# Antibody mutations at the surface of DmpK

The binder covers a surface of DmpK where hydrophobic strand and loop residues lie beside exposed backbone, several charged side chains and a helix bearing methionine and tryptophan. DmpK is the auxiliary component of phenol 2-monooxygenase from Pseudomonas sp., and the binder is an antibody Fv. All complexes here are modeled, and the binding outcomes drawn from them are predictions, not measurements.

Target sequence: TVTNTPTPTFDQLTRYIRVRSEPEAKFVEFDFAIGHPELFVELVLPQDAFVKFCQHNRVVAMDEAMAKAVDDDMVKWRFGDVGRRLPKDPG

Starting Fv: VH: QVQLVQSGAEVKKPGASVKVSCKGSGYTFISNLMHWVRQAPGQRLEWIGEIFPILEIAKYNQKFKGRVTLTVDISASTAYMELSSLRSEDTAVYYCARSEGNRPIDIWGQGTLVTVSS VL: DVVMTQSPLSLPVTPGEPASISCRSSQSIPESRGKRRLNWYLQKPGQSPQLLIYGVSYRASGVPDRFSGSGSGTDFTLKISRVEAEDVGVYYCMQSSFRTYTFGQGTKVEIK

Predicted starting complex, target first:
């Protein structure tokens, strides 16, 4: 091939989280994504399991700018602007 | 091009098990959900379950819980559905299908006919 | 499980005429984060299903604008403003808002 930059392995992709529930909630509701924050899945875990999940997966919280960009992308899905992606983790 | 290619047709006897494979290409396999859906002859589509490959966590339609196991081989970008204790009513075309996280199921495999007969 | 009920189950149409397919859910399909996860799929003869409409009313990429979806709560509709020969097949509504995803029975659209 023509590239001299290593392709990131699956373990090198950033694992993003965004908590949606209140801090003291019995169950943590959160978004989880790998490499592409806009392509998240919605998960629910008890607090203790969530802590273990975050530690095991070495998660990175979405900051406010990233979260806003993800929300803006979801609005585009409502208007049929399919297939656009947020900038990836630079990996 | 995003593509899901499934293993070939199977003929099984009642009580046996079947394992259908689904190889994904043209997209990031680990970060996309893989669903399994079946369609018995002349019948509606029926969702069997889904697996999230990086976490290897599966959710199942309760109708099939205890008889179906969803697994993945991440290094081969391949998902598997195993259905045990087969009955004649399990005769169907079995589809794999992917979704990009929260997005709808949008890409389907070609289907695998599983025939269960004595 | 949420039961999805389509009507009619068989829909013979003349090319150029409109078609309308109803889908009713046994429970209200909630709106979550601006999306109501009610989708429509077309299975053309001998093919795998293909996505037509997602989120009640949004056309998937490449789907002609003669297809439109609408509805809320428990009542949803797919409309084809002018049916073409290539539109024949079985149309399914599907919900993915609840734990178990469920499909309607299908509506077979065919040229009469």
């Amino acid at each position: 091939t023509v590239t001299n930059t290593p392709t990131p392995t699956f373990d090198q992709l950033t694992r993003y989280i965004r908590v949606r529930s209140e801090p003291e909630a019995k169950f943590v509701e959160f978004d989880f994504a790998i490499g592409h924050p806009e392509l998240f899945v919605e998960l629910v875990l008890p607090q203790d399991a969530f802590v273990k999940f975050c530690q095991h997966n070495r998660v990175v919280a979405m900051d406010e700018a990233m979260a806003k960009a993800v929300d803006d992308d979801m609005v585009k899905w409502r208007f049929g602007d399919v297939g656009r992606r947020l900038p990836k983790d630079p990996g | 091009q995003v593509q899901l290619v499934q293993s070939g047709a199977e003929v099984k006897k009642p009580g046996a098990s079947v394992k259908v494979s689904c190889k994904g290409s043209g997209y990031t396999f680990i970060s996309n959900l893989m669903h399994w859906v079946r369609q018995a002859p002349g019948q509606r589509l029926e969702w069997i379950g889904e697996i999230f490959p990086i976490l290897e966590i599966a959710k199942y339609n309760q109708k099939f819980k205890g008889r179906v196991t969803l697994t993945v081989d991440i290094s081969a970008s391949t998902a598997y559905m195993e259905l045990s204790s087969l009955r004649s009513e399990d005769t169907a075309v079995y589809y794999c299908a992917r979704s990009e996280g929260n997005r709808p199921i949008d890409i389907w495999g070609q289907g695998t006919l599983v025939t269960v007969s004595s | 499980d949420v039961v999805m009920t389509q009507s009619p189950l068989s829909l013979p149409v003349t090319p150029g005429e409109p078609a309308s397919i109803s889908c009713r859910s046994s429970q209200s399909i909630p709106e979550s984060r601006g999306k109501r996860r009610l989708n429509w799929y077309l299975q053309k003869p001998g093919q795998s299903p293909q996505l037509l409409i997602y989120g009640v009313s949004y056309r998937a990429s490449g789907v002609p604008d003669r297809f439109s979806g609408s509805g809320s709560g428990t009542d949803f509709t797919l409309k084809i403003s002018r049916v073409e020969a290539e539109d024949v097949g079985v149309y399914y509504c599907m919900q993915s808002s609840f734990r178990t995803y469920t499909f309607g029975q299908g509506t077979k659209v065919e040229i009469k």

Binder residues carry the prefix HC (heavy chain) or LC (light chain), and residues without a prefix belong to the target. Numbering is sequential along each chain. Each mutant is made from, and compared with, the parent, meaning the best design so far.

## 1. CDR-H1 and CDR-L2

HC I30T with LC Y58N leaves predicted affinity about unchanged, and the starting design remains the parent. Threonine rests against F10 as isoleucine does. The asparagine trades aromatic packing on W77 for a hydrogen bond to the K76 backbone, possibly an even exchange.

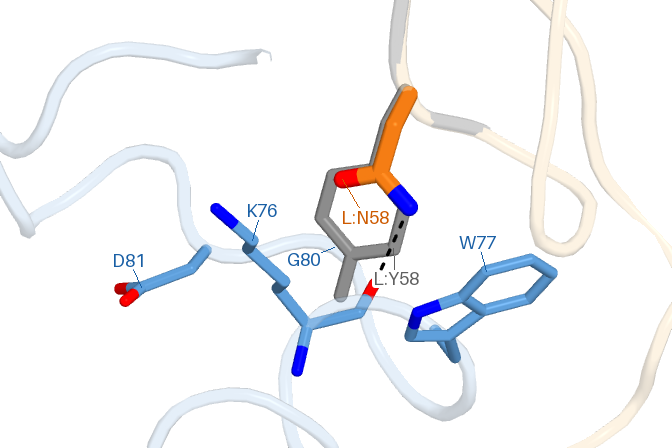
LC Y58N near target K76 and W77, with the old binder laid onto the new pose, the old side chain gray, the new one orange and target residues blue. These views use one predicted model apiece and draw its polar contacts as dashes; the discussion ignores those that don't recur across predictions.

## 2. CDR-H2 and CDR-L1

HC F52V, HC L55F and LC K35M together score below the parent and are dropped. Valine gives up the ring's packing against F32 and V41 and only grazes L43. HC F55 adds L43 to its F32 and F53 contacts, while LC 35 moves from M74 to R78. The shifted binder also loses contacts with I34 and L39, so poorer hydrophobic coverage may be responsible.

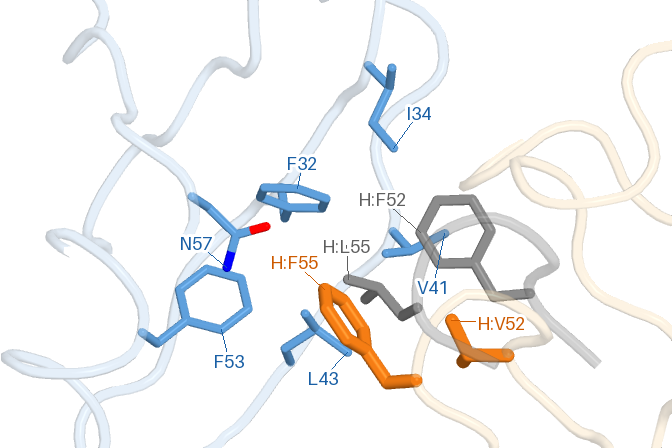
HC L55F and HC F52V among target F32, V41, L43 and F53.

## 3. CDR-H3 and the LC framework

HC R103K with LC Y54L is computed to be unfavorable and is not kept. Lysine preserves the D73 salt bridge and the packing on L39 and W77, and leucine still meets W77. The cost may lie in a shifted pose, which separates HC L33 from V41 and HC L55 from F32, and breaks the hydrogen bond from HC N102 to E38.

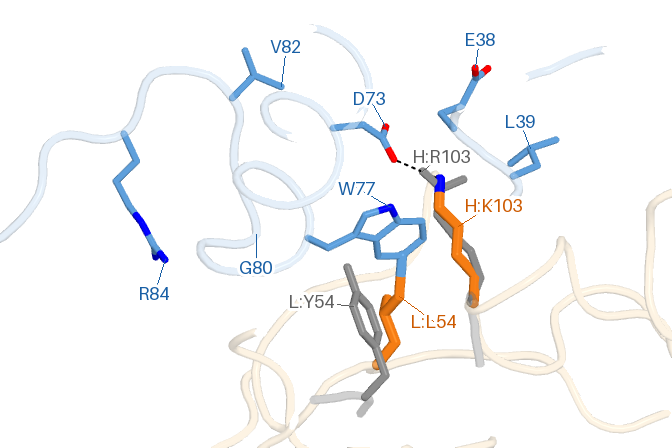
HC R103K and LC Y54L beside target L39, D73 and W77.

## 4. CDR-H1, CDR-H3 and CDR-L2

HC I30L, HC E100Y and LC Y58W are jointly predicted to be harmless, and the parent stays. Leucine keeps F10, tyrosine adds V82 to the L39 contact, and tryptophan leaves W77 for M74, K76 and D89. HC N102 loses a hydrogen bond to F40, perhaps offsetting the added packing.

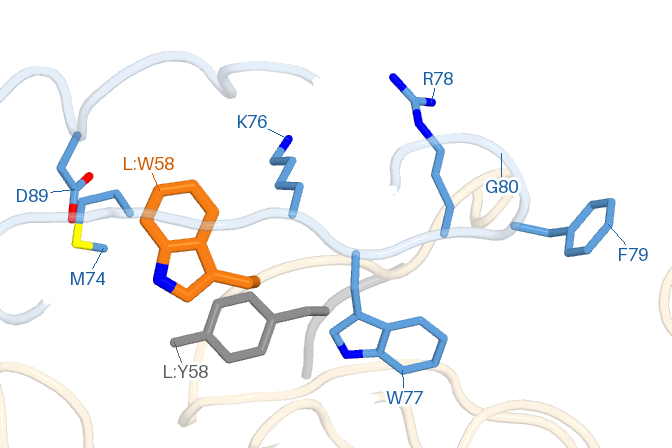
LC Y58W with target M74, K76, W77 and D89.

## 5. CDR-H1, CDR-L1 and CDR-L2

The mutant with HC I30T, LC K35I and LC Y58N scores level with the parent and is set aside. Threonine loses steady contact with F10, which HC L55 picks up. Isoleucine lies against M74 as lysine does, and asparagine contacts R78 in place of W77.

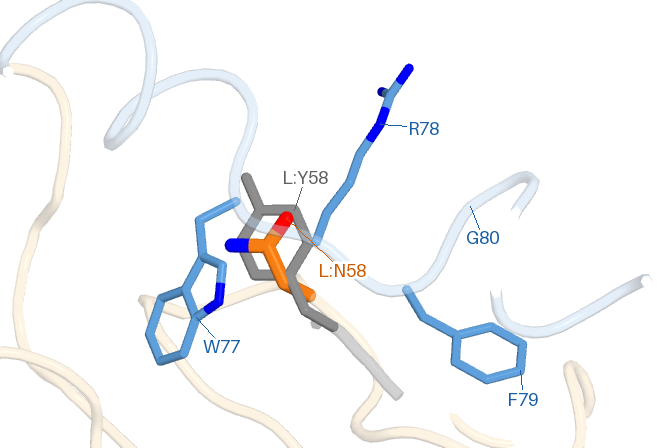
LC Y58N next to target W77 and R78.

## 6. CDR-H1, CDR-H3 and the LC framework

With HC I30H, HC R103S and LC Y54T, predicted affinity decreases, so the parent stands. Histidine retains F10. Serine hydrogen-bonds to R78 but gives up the arginine's contacts with L39, W77 and D73, and threonine moves from W77 to F79. These short side chains plausibly cover the helix less well.

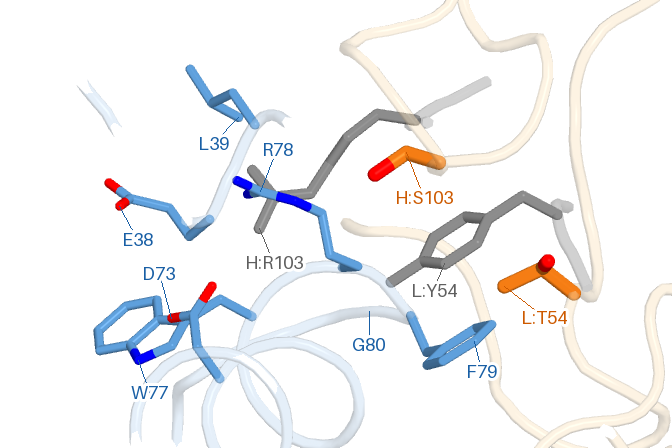
HC R103S and LC Y54T near target D73, W77, R78 and F79.

## 7. CDR-H1, CDR-H3 and CDR-L1

HC S31N, HC E100L and LC K35I bring a predicted gain, and this mutant becomes the parent. Asparagine keeps the packing on I34, adds a hydrogen bond to its backbone and reaches F10. Leucine only brushes L39 and V82, but it removes a charge that lies against L39 in the old parent. Isoleucine extends the M74 contact to V75. All three are plausible contributors, although LC K35I also appears in mutant 5 without a predicted gain.

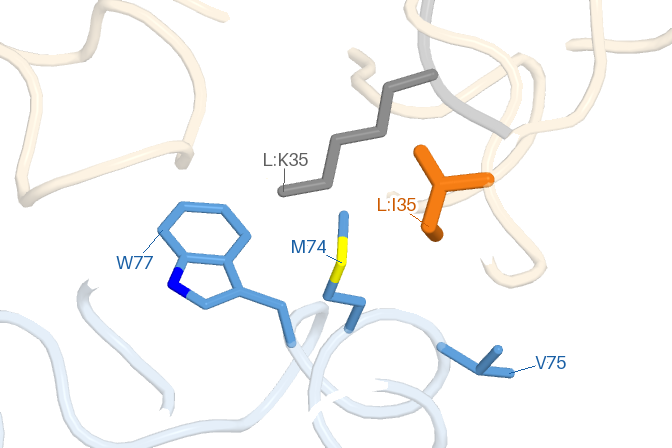
LC K35I beside target M74, V75 and W77.

## 8. CDR-H2, CDR-L1 and CDR-L2

With HC I54P, LC E31N and LC Y58N, predicted affinity increases, and all three are carried forward. Proline keeps the isoleucine's contacts with F10 and I34, and LC 31 has no steady partner before or after. Where tyrosine skims V75, LC N58 hydrogen-bonds to the backbone of W77 and G80. A small amide suits exposed backbone, but the same mutation occurs in mutants 1 and 5, so any benefit probably depends on context.

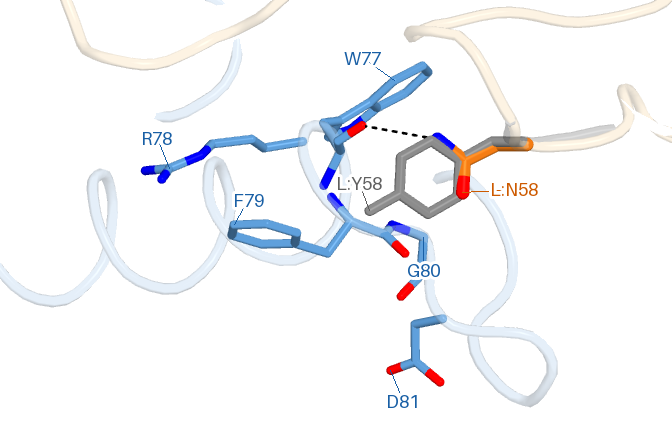
LC Y58N near target W77 and G80, with the old binder laid onto the new pose.

## 9. CDR-H2 and CDR-H3

HC P53I with HC S99Q is computed to be favorable and gives the next parent. Neither position has a steady target contact before or after, so contacts do not explain the result. The pose shifts, and a change in loop shape is one possible cause.

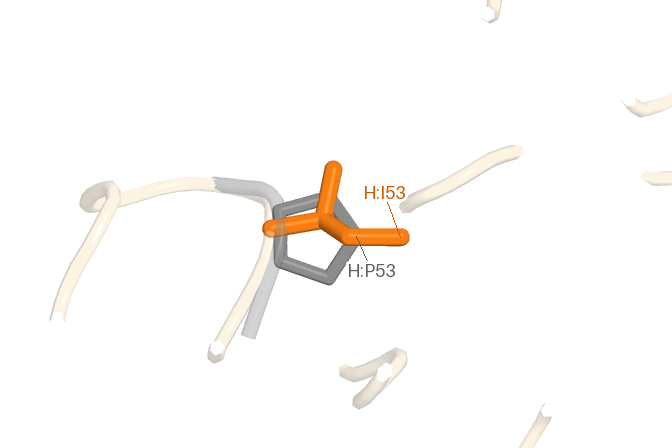
HC P53I, with no target residue close enough to be drawn.

## 10. CDR-H1 and CDR-L1

HC I30T, LC R36N and LC R37K make little predicted difference and are not adopted. Threonine holds F10 but loses I34. LC N36 turns a glancing contact with F79 into a hydrogen bond between backbones, and lysine maintains the salt bridge to E42.

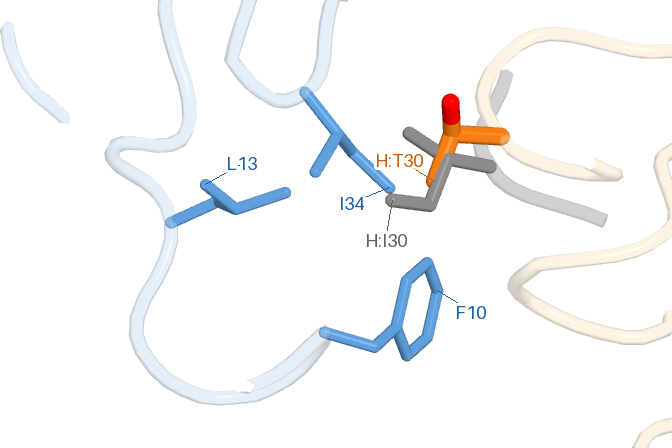
HC I30T with target F10, L13 and I34.

## 11. CDR-L1

LC R36N and LC R37K alone also score alongside the parent, which is retained. This time the asparagine has no steady partner, so its bond to F79 looks dependent on pose. Lysine again pairs with E42, suggesting that either positive side chain serves there.

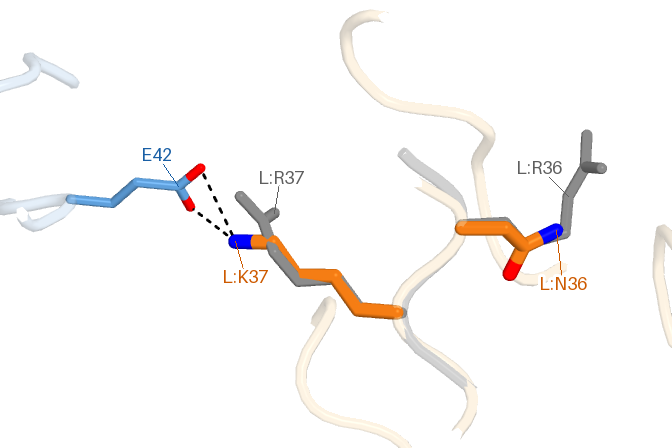
LC R37K and LC R36N near target E42, with the old binder laid onto the new pose.

## 12. CDR-L1

The combination of LC N31Y, LC R33L and LC R36H is computed to be neutral, leaving the parent in place. Tyrosine and histidine lose faint contacts with F79. Leucine packs against M74 and forfeits the arginine's salt bridges to D31 and E42. It also removes a positive charge close to R20, which may help balance that cost.

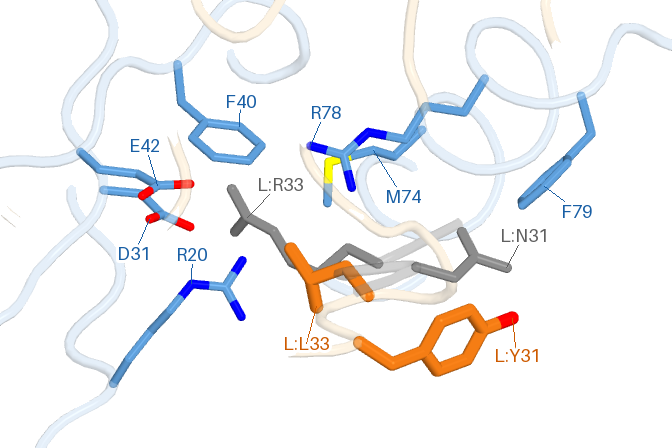
LC R33L and LC N31Y among target R20, D31, E42 and M74.

## 13. CDR-H3

HC N102I with HC P104W gives a predicted loss and is discarded. Isoleucine keeps the main-chain hydrogen bond with F40, but its side chain cannot replace the asparagine's bonds to the backbone of E38 and F40. Tryptophan retains W77 and adds V82, while HC R103 loses W77. Either the missing amide or the added bulk could be responsible.

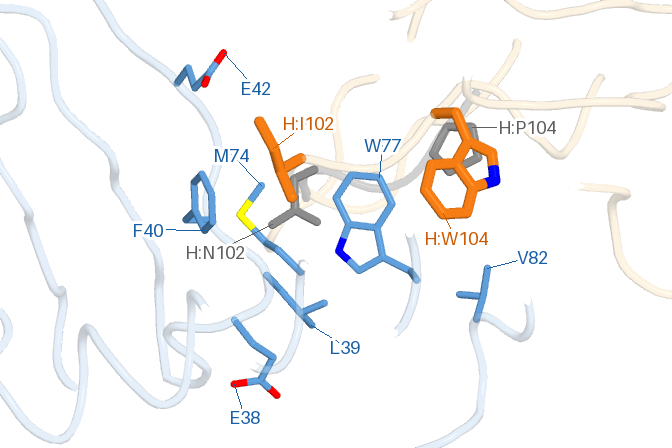
HC N102I and HC P104W beside target E38, F40, W77 and V82.

## 14. CDR-H2 and CDR-L2

HC F52V with LC S57I is predicted to be harmless, without replacing the parent. Valine again loses F32 and makes only light contact with V41 and L43. Isoleucine reaches D81 and V82, where serine has no steady partner. Either this packing compensates, or the predicted loss in mutant 2 owes more to its other mutations.

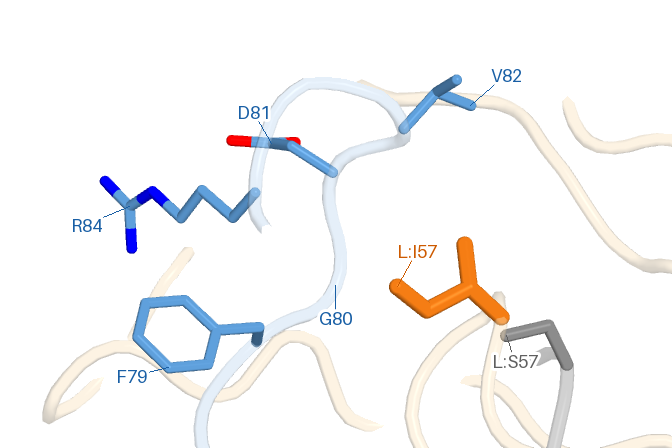
LC S57I next to target D81 and V82.

## 15. CDR-H1 and CDR-L1

With HC T28S, HC M34I and LC P30L, predicted affinity holds about steady, and the parent is kept. None of the original residues makes steady contact with the target. Among the replacements only serine does, at the terminal G91, which may be too mobile to offer much.

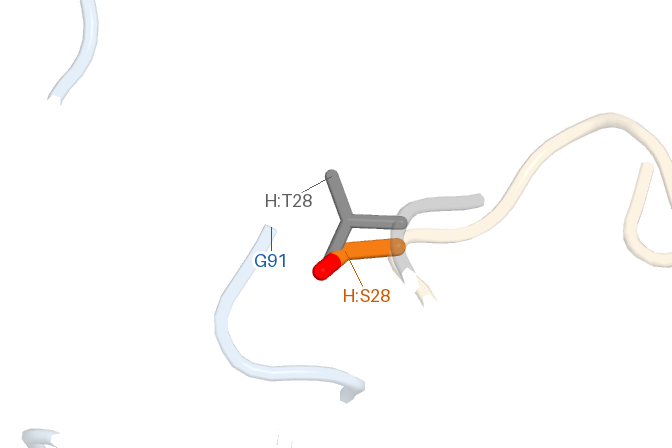
HC T28S near target G91.

## 16. CDR-H2, CDR-L1 and CDR-L2

HC A58T, LC R36N and LC V56A produce no clear predicted change and are left behind. LC 36 loses its slight contact with F79, and the other two positions have no steady partner in either form, consistent with peripheral roles.

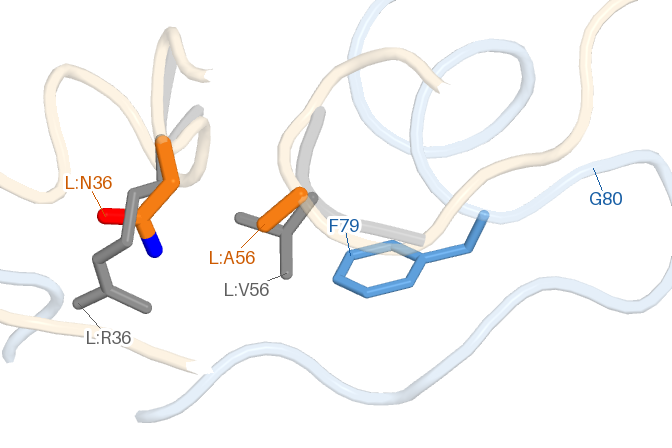
LC R36N and LC V56A with target F79 and G80.

## 17. CDR-H1, CDR-L1 and CDR-L3

HC I30T, LC N31D and LC S97G together score about even with the parent, which stays. Threonine again keeps F10 and releases I34, while aspartate and glycine make no steady contact. HC T28 gains hydrogen bonds to D89 in the target's tail, with no net predicted benefit.

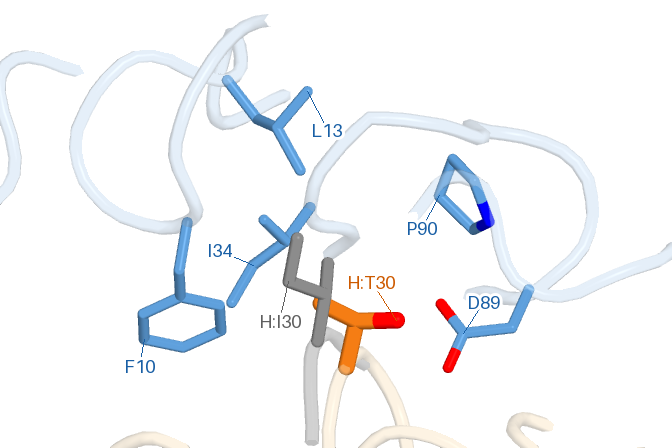
HC I30T among target F10, I34 and D89.

## 18. CDR-H3 and CDR-L1

The set of HC L100M, HC R103L and LC N31M is predicted to be harmful and is not carried forward. HC M100 keeps L39 and adds R85, L86 and P87, while LC M31 has no steady partner. HC L103 holds W77 and gains V82 and R85, but loses L39 and the D73 salt bridge. Extra packing on the tail apparently cannot make up for the arginine.

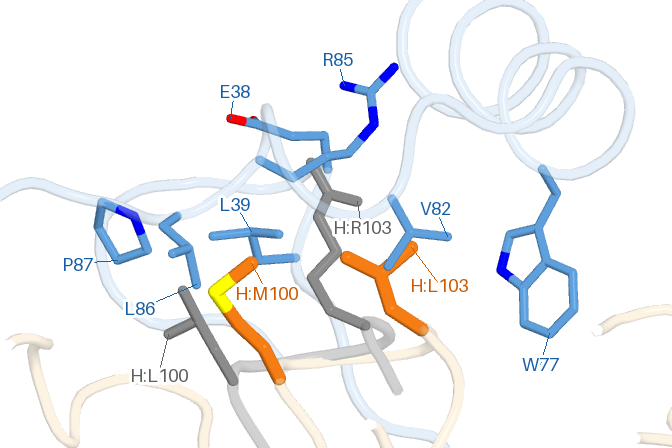
HC R103L and HC L100M near target L39, W77, V82 and R85.

## 19. CDR-H1 and CDR-H2

HC N31Y with HC L55I is computed to be neutral, and the parent is unchanged. Tyrosine exchanges the contacts with I34 and L39 for a hydrogen bond to H36 and packing on H36 and P90. Isoleucine covers F32 and F53 as leucine does.

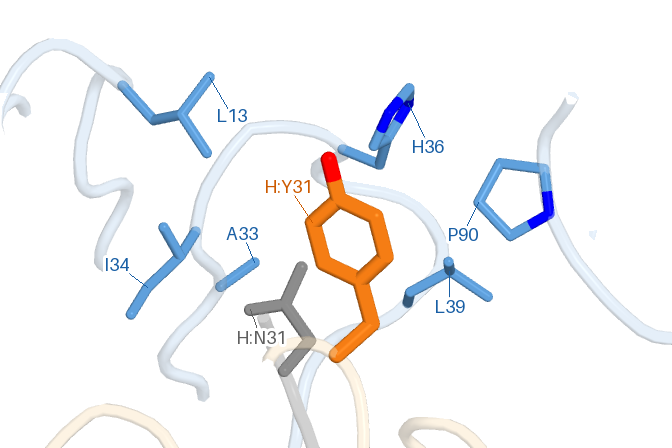
HC N31Y beside target I34, H36, L39 and P90.

## The resulting design

Mutant 9 is the best design overall, and its prediction scores far above the start, with a confidently modeled interface. It carries HC S31N, HC P53I, HC I54P, HC S99Q, HC E100L, LC E31N, LC K35I and LC Y58N.

Final Fv: VH: QVQLVQSGAEVKKPGASVKVSCKGSGYTFINNLMHWVRQAPGQRLEWIGEIFIPLEIAKYNQKFKGRVTLTVDISASTAYMELSSLRSEDTAVYYCARQLGNRPIDIWGQGTLVTVSS VL: DVVMTQSPLSLPVTPGEPASISCRSSQSIPNSRGIRRLNWYLQKPGQSPQLLIYGVSNRASGVPDRFSGSGSGTDFTLKISRVEAEDVGVYYCMQSSFRTYTFGQGTKVEIK

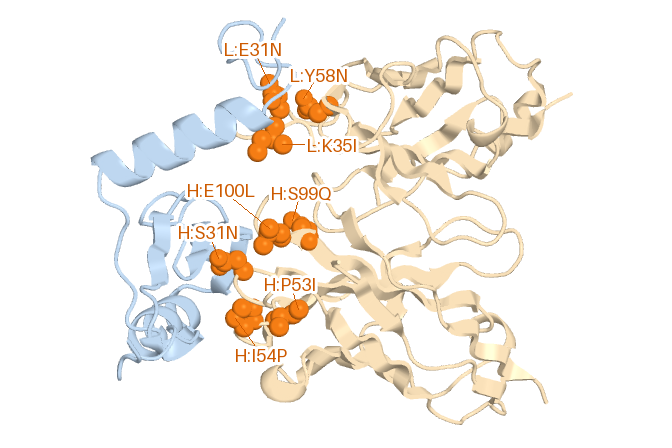
The whole final complex, with the target pale blue, the binder pale orange and side chains that differ from the start as orange spheres.

## What DmpK wants from a binder

Because the mutations come in groups, preferences at single positions are inferences. The predictions favor hydrophobic cover for F10 and I34 from HC I30 and HC P54, and for F32, V41 and F53 from HC L33, HC F52 and HC L55. Aliphatic side chains at HC 100 and LC 35 suit L39 and M74, while HC P104 and LC Y54 lie against W77.

Exposed target backbone appears best served by asparagine: HC N102 at E38 and F40, HC N31 at I34 and, in a suitable context, LC N58 at W77. Tyrosine is also tolerated at HC 31. Among the charges, the predictions favor arginine at HC 103, which spans L39, W77 and D73, and accept arginine or lysine at LC 37 opposite E42. The salt bridges of LC R33 appear replaceable.

The clearest thing to avoid is disturbing HC 102 to 104, since every mutant that does so scores below its parent, even with lysine at HC 103. Smaller residues at LC 54 also appear only in predicted losses, though always alongside a change at HC 103. New contacts with the target's C-terminal tail bring no evident predicted gain, so the models favor preserving the central packing and backbone hydrogen bonds over extending the interface.